# A helical minibinder against MraZ, mutation by mutation

The surface that this binder covers on MraZ, a transcriptional regulator from Chloroflexota, has two parts. One is a helical stretch near the target's C-terminus, lined with aromatic and aliphatic side chains. The other is an adjoining patch of strands and loops with mixed polar and nonpolar character. The 90-residue minibinder meets them with its second and third helices and the loop leading into helix 2.

Target sequence: MFAGEFEHTVDAKGRLTIPVKFREALADGLYLTRGLDGCLFAYPPDAWRQIAEQVANRPLTESGARSFSRMFYSSTECRLDKQGRILIPAQLREYAAIENEAVIIGMNSRLEIWGKDRWREFTSRMIEDVFAQQLAGLGI

Starting binder sequence: GVEEEIDEFWKELRRGYEEAEKKSMLPRILRIFEKKSIRILRKQKKKILKIKDPKKKKRVFRRNARKLRRVVKQGVKKIRAMDNEASGNQ

All the structures and outcomes here are computed predictions, and none has been tested experimentally. Each candidate is made from the best design so far and ranked against it, and its mutations carry forward only if it ranks higher. Mutations always refer to the binder.

## p.Phe33Leu, p.Arg70Leu and p.Ala86Lys

The combination of p.Phe33Leu, p.Arg70Leu and p.Ala86Lys is computed to be unfavorable relative to the start. In helix 2, binder Phe33 lies against target Ile127, Val130 and Phe131, and the smaller leucine no longer reaches Val130. In helix 3, Leu70 still meets target Gln134, but Lys86 gives up alanine's contact with target Met107 and its backbone hydrogen bond to Ser109. Any of these changes could contribute to the loss.

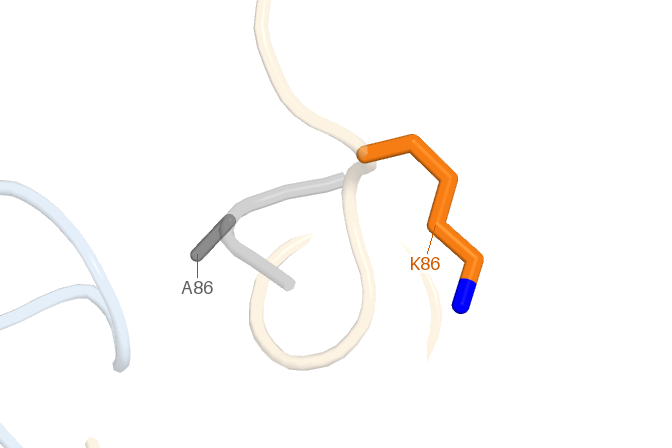
Close-up of p.Ala86Lys with the old binder laid onto the new pose, the old side chain gray and the new one orange; target residues, blue in close-ups, are too distant to appear here. These views use one predicted model apiece and draw its polar contacts as dashes; the description keeps to bonds found in a majority of the models.

## p.Arg70Lys

The conservative p.Arg70Lys is computed to be neutral, so arginine stays. Both side chains rest against target Gln134 from helix 3. Each has a long aliphatic stem and a positive tip, which probably makes them interchangeable in this setting.

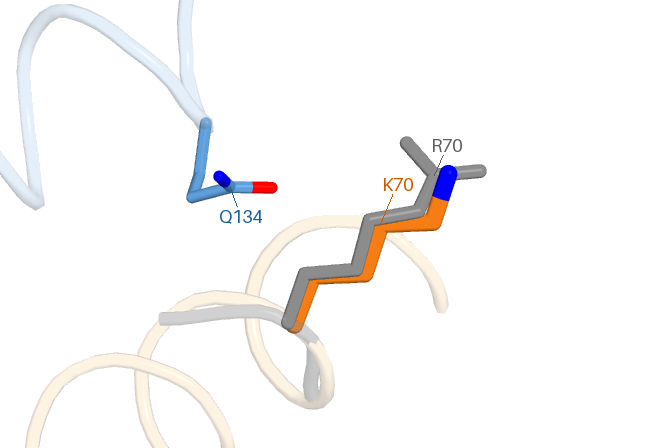
The p.Arg70Lys site beside target Gln134.

## p.Ser37Met, p.Ile40Leu and p.Arg70Ser

Together, p.Ser37Met, p.Ile40Leu and p.Arg70Ser are strongly disfavored by the calculation, and the binder can no longer be placed reliably. Beforehand, Ser37 in helix 2 just grazes target Phe131, Ile40 contacts target Phe131, Leu135 and Ile140, and Arg70 meets target Gln134. A longer side chain at 37 and different branching at 40 might disrupt the fit around Phe131, although the three effects cannot be separated.

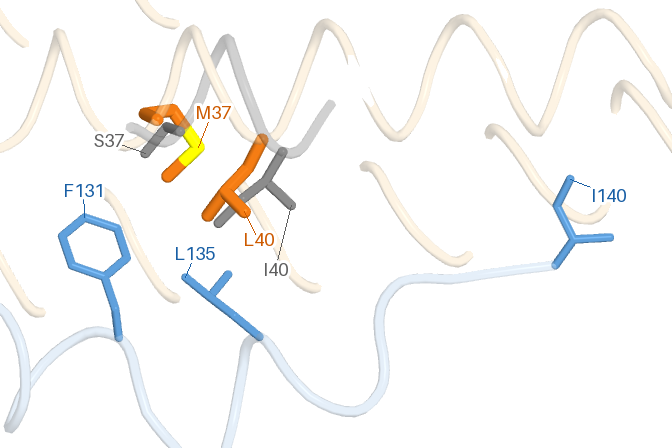
The p.Ile40Leu and p.Ser37Met sites with target Phe131, Leu135 and Ile140.

## p.Val71Ala

On its own, p.Val71Ala is computed to be unfavorable. Valine in helix 3 sits against target Phe131, Gln134 and Leu135, and alanine falls short of Leu135. Other contacts go too: binder Ile29 with target Ile127, binder Ile40 with target Ile140, and binder Lys67 with target Leu135. Trimming two methyl groups appears to loosen the seating of both helices.

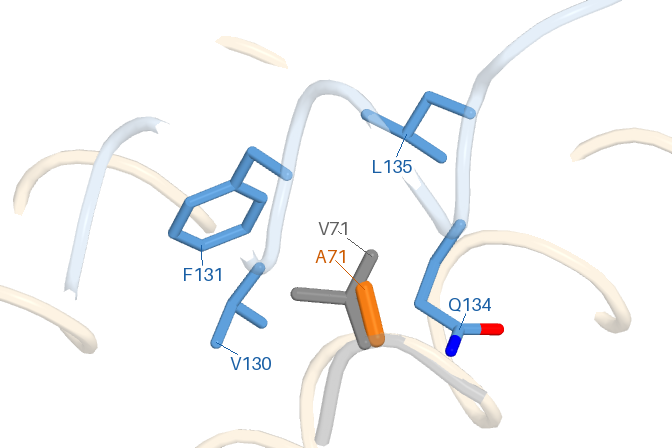
Target Val130, Phe131, Gln134 and Leu135 around p.Val71Ala.

## p.Gly75Ile

With p.Gly75Ile, the candidate is computed to be highly unfavorable and has no dependable placement on the target. Gly75 lies on the target-facing side of helix 3, just brushing target Val130. Glycine may allow the helices to approach closely here, leaving too little space for a bulky, branched side chain.

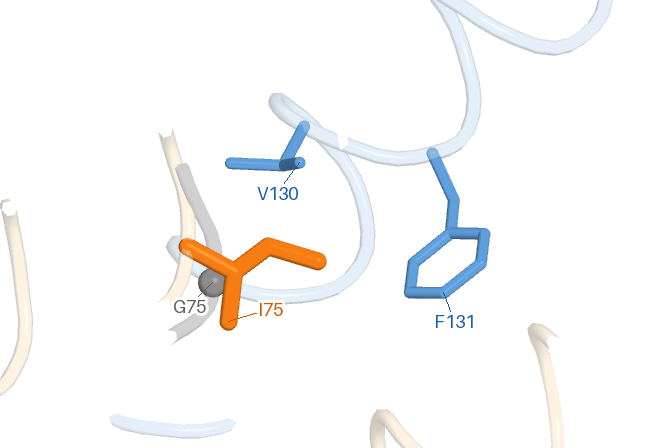
The p.Gly75Ile site with target Val130 and Phe131.

## p.Lys67Ala

The mutation p.Lys67Ala is favored by the calculation and is carried forward. Lysine in helix 3 lies along target Leu135 and Leu138 and hydrogen-bonds to the backbone of target Ala136, whereas alanine makes only glancing contact. Binder Ile40 and Leu68 also lose their packing against target Leu135, as does binder Asn64 against target Leu138.

In exchange, binder Arg70 gains hydrogen bonds to the side chain and backbone of target Gln134. Removing a long, charged residue from a nonpolar patch may let the helix settle better, and alanine's preference for helices could help.

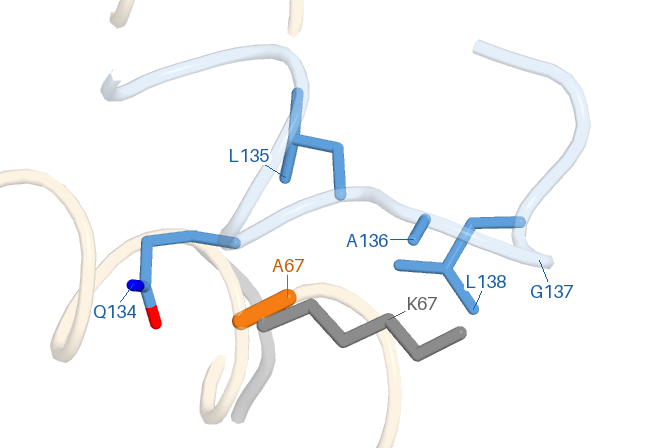
The p.Lys67Ala site alongside target Gln134 through Leu138.

## p.Leu68Val

Made on the design that now carries Ala67, p.Leu68Val is disfavored by the calculation. Either residue only skims target Leu135, though farther along helix 3, Met82 loses contact with target Trp119. The local contacts do not explain the result; valine's poorer fit to helical geometry is one possibility.

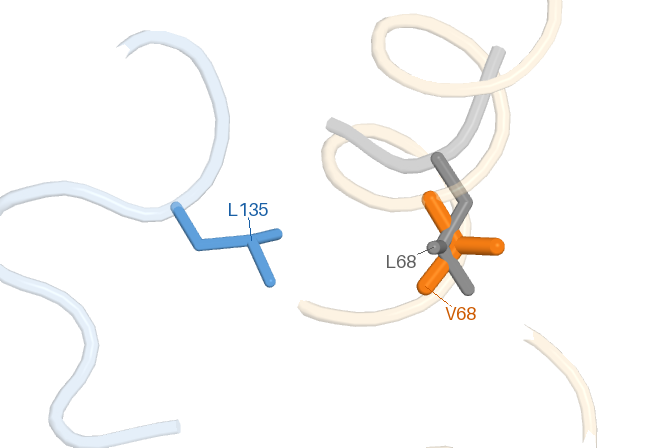
Target Leu135 near p.Leu68Val.

## p.Ala86Asp

For p.Ala86Asp, the calculation shows no clear preference, and alanine remains. In the best design so far, this position near the end of helix 3 is only marginally in touch with target Asn108, Ser109 and Arg110. Aspartate behaves similarly and forms no salt bridge with the nearby arginine.

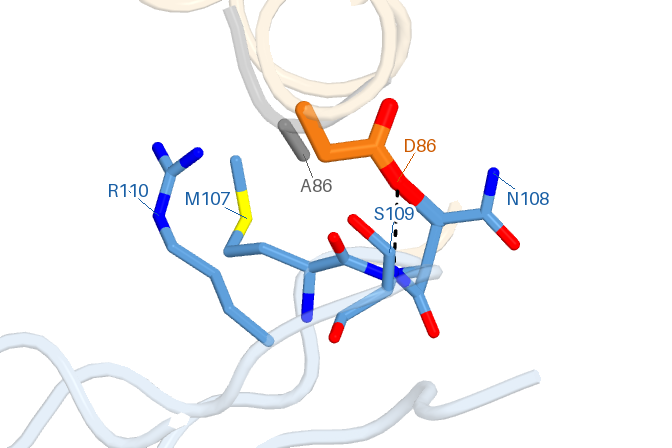
The p.Ala86Asp site with target Met107, Asn108, Ser109 and Arg110.

## p.Arg70Val, p.Met82Ala and p.Ala86Glu

Three helix 3 mutations, p.Arg70Val, p.Met82Ala and p.Ala86Glu, are jointly computed to be unfavorable. Val70 still touches target Gln134 but cannot supply arginine's hydrogen bonds. Ala82 does not reach target Trp119, and Glu86 finds no consistent partner. Binder Ile40 regains target Leu135, evidently without making up the difference. The losses at 70 and 82 are both plausible causes, but neither is isolated.

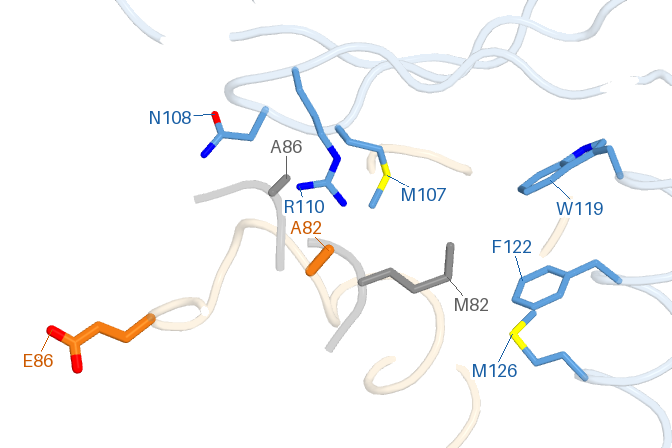
The p.Met82Ala and p.Ala86Glu sites with target residues including Met107, Arg110, Trp119 and Met126.

## p.Gln90Asn

At the binder's C-terminus, p.Gln90Asn is computed to be essentially neutral and is not kept. Glutamine has no persistent contact here, while asparagine hydrogen-bonds to target Ser109. Meanwhile, binder Ile40 loses target Ile140 and binder Met82 loses target Trp119. These changes may cancel, or a bond from a flexible chain end may simply be worth little.

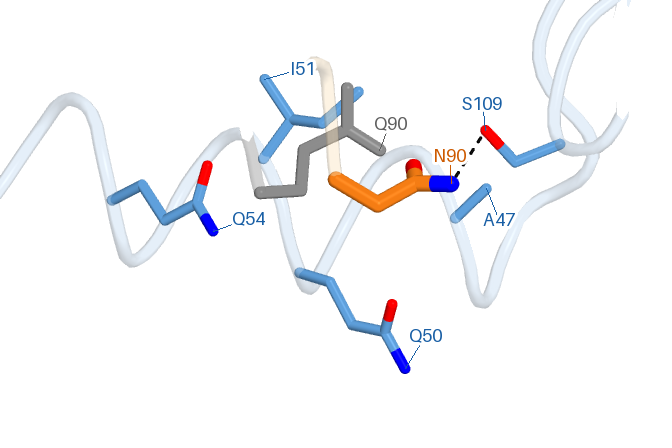
The p.Gln90Asn site with target Ala47, Gln50, Ile51, Gln54 and Ser109.

## p.Val71Trp, p.Lys78Phe and p.Gln90Trp

The candidate carrying p.Val71Trp, p.Lys78Phe and p.Gln90Trp is strongly disfavored by the calculation, which yields no trustworthy arrangement of the complex. Before the change, binder Val71 fits among target Phe131, Gln134 and Leu135, binder Lys78 lies across target Met126 and Val130, and Gln90 has no regular partner. Crowding by tryptophan at 71 is a reasonable suspicion, but the other aromatic residues could share the blame.

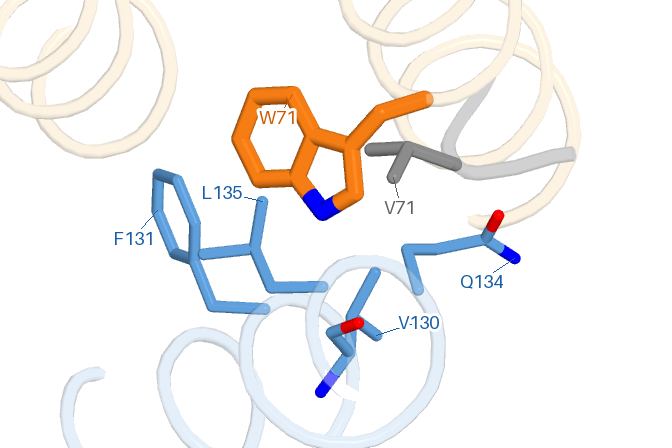
Target Val130, Phe131, Gln134 and Leu135 around p.Val71Trp.

## p.Asn64Leu

The single mutation p.Asn64Leu is computed to be favorable and joins Ala67 in the best design so far. Both old and new side chains on helix 3 make only light contact with target Leu138 and Ile140. Next door, binder Arg63 gains a hydrogen bond to the backbone of target Gly137, while binder Ile40 loses target Ile140. Leucine probably suits these nonpolar neighbors and the helix better than asparagine does, although its direct contacts offer little explanation.

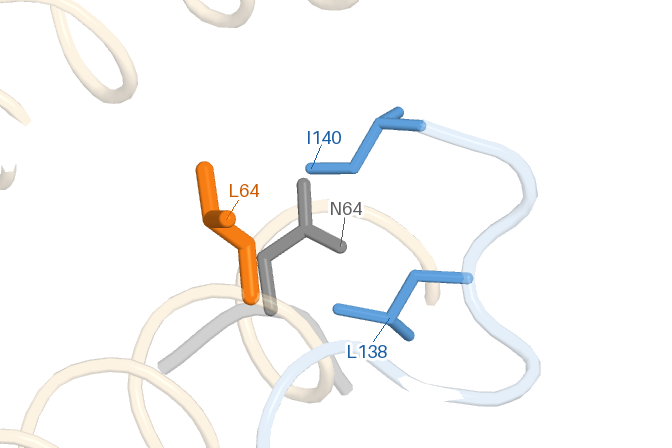
The p.Asn64Leu site with target Leu138 and Ile140.

## p.Ile40Ser

In helix 2, p.Ile40Ser is computed to be very unfavorable, leaving the binder's position uncertain. By this stage Ile40 has only target Phe131 as a close partner. A small polar serine cannot cover that ring as isoleucine does, which suggests that this hydrophobic contact matters, perhaps along with isoleucine's support of the binder's own fold.

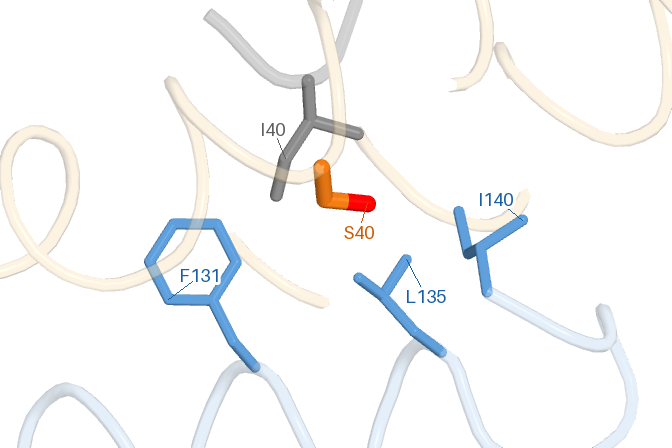
The p.Ile40Ser candidate laid onto the earlier design's pose, with target Phe131, Leu135 and Ile140.

## p.Leu26Phe, p.Phe33Met and p.Glu85Ala

As a set, p.Leu26Phe, p.Phe33Met and p.Glu85Ala are disfavored by the calculation. In the loop before helix 2, Phe26 keeps leucine's contact with target Ile105 but loses Met107. Binder Met33 holds target Ile127 and Phe131 without Val130, and Ala85 in helix 3 gives up target Leu36.

The binder also shifts. Its Met25 leaves target Met107 and Asn108, and its Ile29 leaves target Trp119. Binder Met82 gains target Met126 and binder Ala86 forms a backbone hydrogen bond with target Asn108, but these apparently do not compensate.

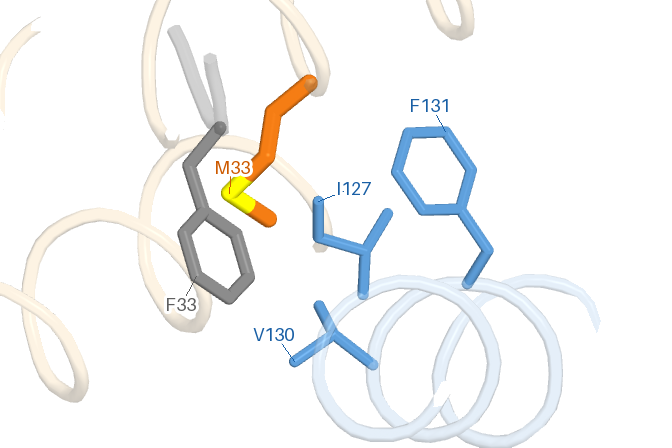
The p.Phe33Met site with target Ile127, Val130 and Phe131.

## p.Leu26Phe, p.Glu85Ala and p.Ser87Ala

Combining p.Leu26Phe, p.Glu85Ala and p.Ser87Ala is computed to be unfavorable, even with binder Phe33 intact. Again position 26 loses target Met107, position 85 loses target Leu36, and binder Met25 parts from target Met107 and Asn108. Position 87 in helix 3 is peripheral with either side chain. Binder Met82 gains target Met126 but loses its backbone hydrogen bond to target Arg110. The recurring losses point toward the mutations shared with the previous candidate.

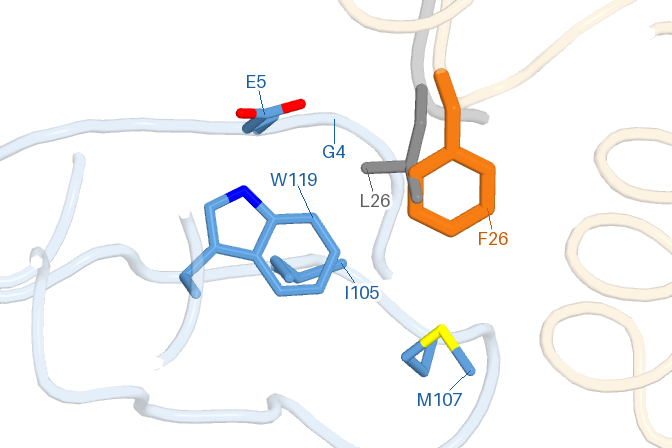
The p.Leu26Phe site with target Gly4, Glu5, Ile105, Met107 and Trp119.

## p.Leu26Phe

Taken alone, p.Leu26Phe is disfavored by the calculation. The ring retains target Ile105 and loses Met107, and the binder moves: its Met25 releases target Met107 and Asn108, and its Ile29 releases target Trp119. Helix 3 picks up target Met126 through Met82, and target Met107 through Glu85 and Ala86. This mutation is thus enough to reproduce the loop's losses in both preceding combinations, probably because the rigid ring cannot fit as leucine does.

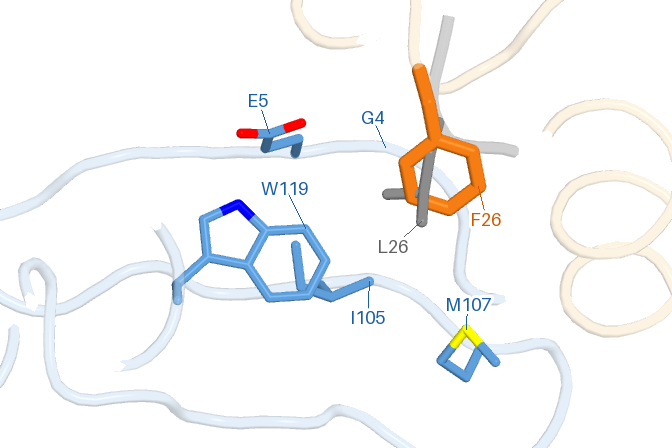
Target Gly4, Glu5, Ile105, Met107 and Trp119 around p.Leu26Phe as a single mutation.

## p.Phe33Ile

The mutation p.Phe33Ile is computed to be strongly unfavorable. Where phenylalanine spans target Ile127, Val130 and Phe131, isoleucine keeps only Ile127. The binder changes position, and its Met82 loses target Trp119. Hydrophobicity alone seems insufficient here: the ring's reach and flat face probably let it bridge successive turns of the target helix.

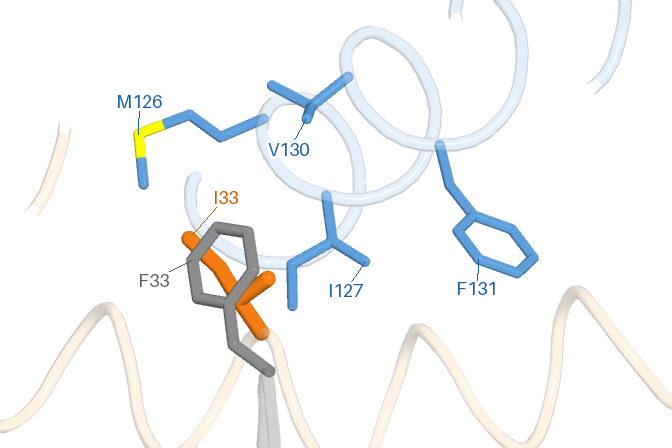
The p.Phe33Ile site with target Met126, Ile127, Val130 and Phe131.

## p.Phe33Val

At the same position, p.Phe33Val is heavily disfavored by the calculation. No reliable binding geometry emerges, so valine's contacts cannot be described. It is smaller still than isoleucine and presumably leaves more of the surface on target Ile127, Val130 and Phe131 uncovered. Leucine and methionine preserve the Phe131 contact and accompany milder setbacks, though both occur only with other mutations.

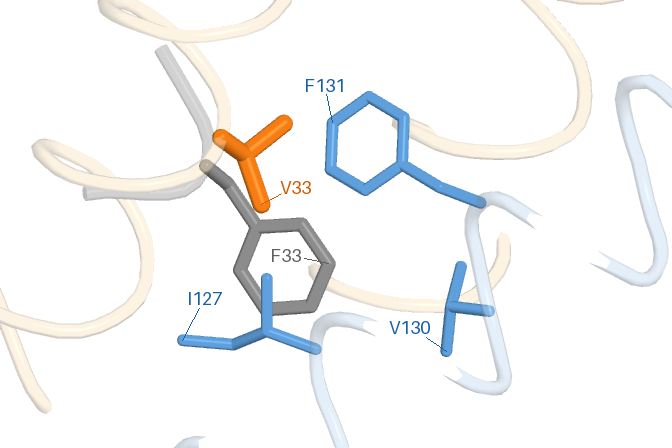
The p.Phe33Val candidate laid onto the earlier design's pose, with target Ile127, Val130 and Phe131.

## p.Met25Gln, p.Ile32Gln and p.Asn84Arg

Together, p.Met25Gln, p.Ile32Gln and p.Asn84Arg are favored by the calculation, and all three are kept. In the loop, Gln25 preserves the contact with target Ala3 and the backbone hydrogen bond with target Gly4, while letting go of Met107 and Asn108. Gln32 in helix 2 still rests on target Ile127, and position 84 in helix 3 has no lasting contact before or after.

Elsewhere, binder Asp83 gains a hydrogen bond to target Asn108, and binder Ile29 loses target Met126. Polar residues may suit these apparent edge positions, but no single mutation can take the credit.

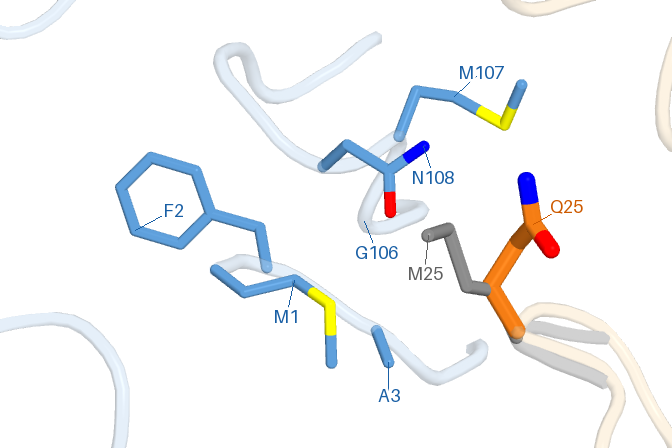
The p.Met25Gln site with target Met1, Phe2, Ala3, Gly106, Met107 and Asn108.

## The resulting design

The overall best design carries p.Met25Gln, p.Ile32Gln, p.Asn64Leu, p.Lys67Ala and p.Asn84Arg. It is computed to be far more favorable than the start, and its interface is predicted with confidence.

Final binder sequence: GVEEEIDEFWKELRRGYEEAEKKSQLPRILRQFEKKSIRILRKQKKKILKIKDPKKKKRVFRRLARALRRVVKQGVKKIRAMDREASGNQ

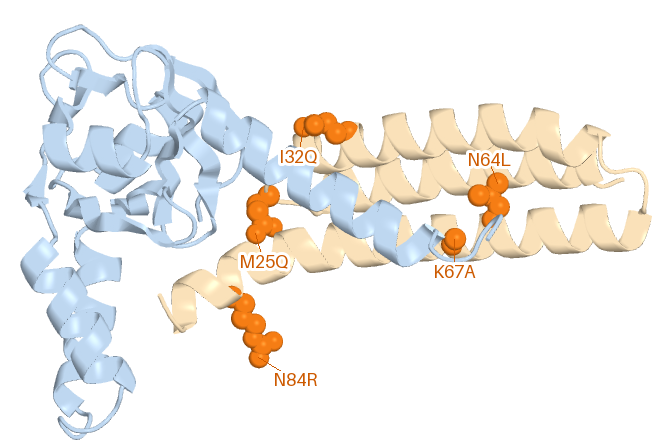
The whole final complex, with the target pale blue, the binder pale orange and the side chains that differ from the start as orange spheres.

## What this target wants from a binder

The predictions favor a closely fitted hydrophobic center over target Ile127, Val130 and Phe131. The binder supplies it with an aromatic Phe33 and the branched aliphatic Ile40 and Val71, and shrinking any of them is disfavored. Binder Ile29, Met82 and the stem of Lys78 extend the cover toward target Trp119 and Met126, although none is tested alone. Against target Ile105 and Met107, leucine is preferred to phenylalanine at binder position 26.

Near target Leu135 and Leu138, the calculation favors nonpolar, helix-forming binder residues: alanine at 67 and leucine at 64. Polar side chains complete the rim, with binder Arg28 pairing with target Glu5, and binder Arg63, Arg70 and Asp83 hydrogen-bonding to target Gly137, Gln134 and Asn108, respectively. Glutamines at binder positions 25 and 32 and arginine at 84 are favored as a group, while the single changes tried at 86 and 90 make little difference.

The predictions argue most strongly against isoleucine or valine at binder position 33, serine at 40, and bulk such as isoleucine in place of Gly75. They also disfavor valine at 68 and, strongly, aromatic residues introduced together at 71, 78 and 90. Across this surface, they appear to reward side chains whose size and shape let both helices sit close to the target.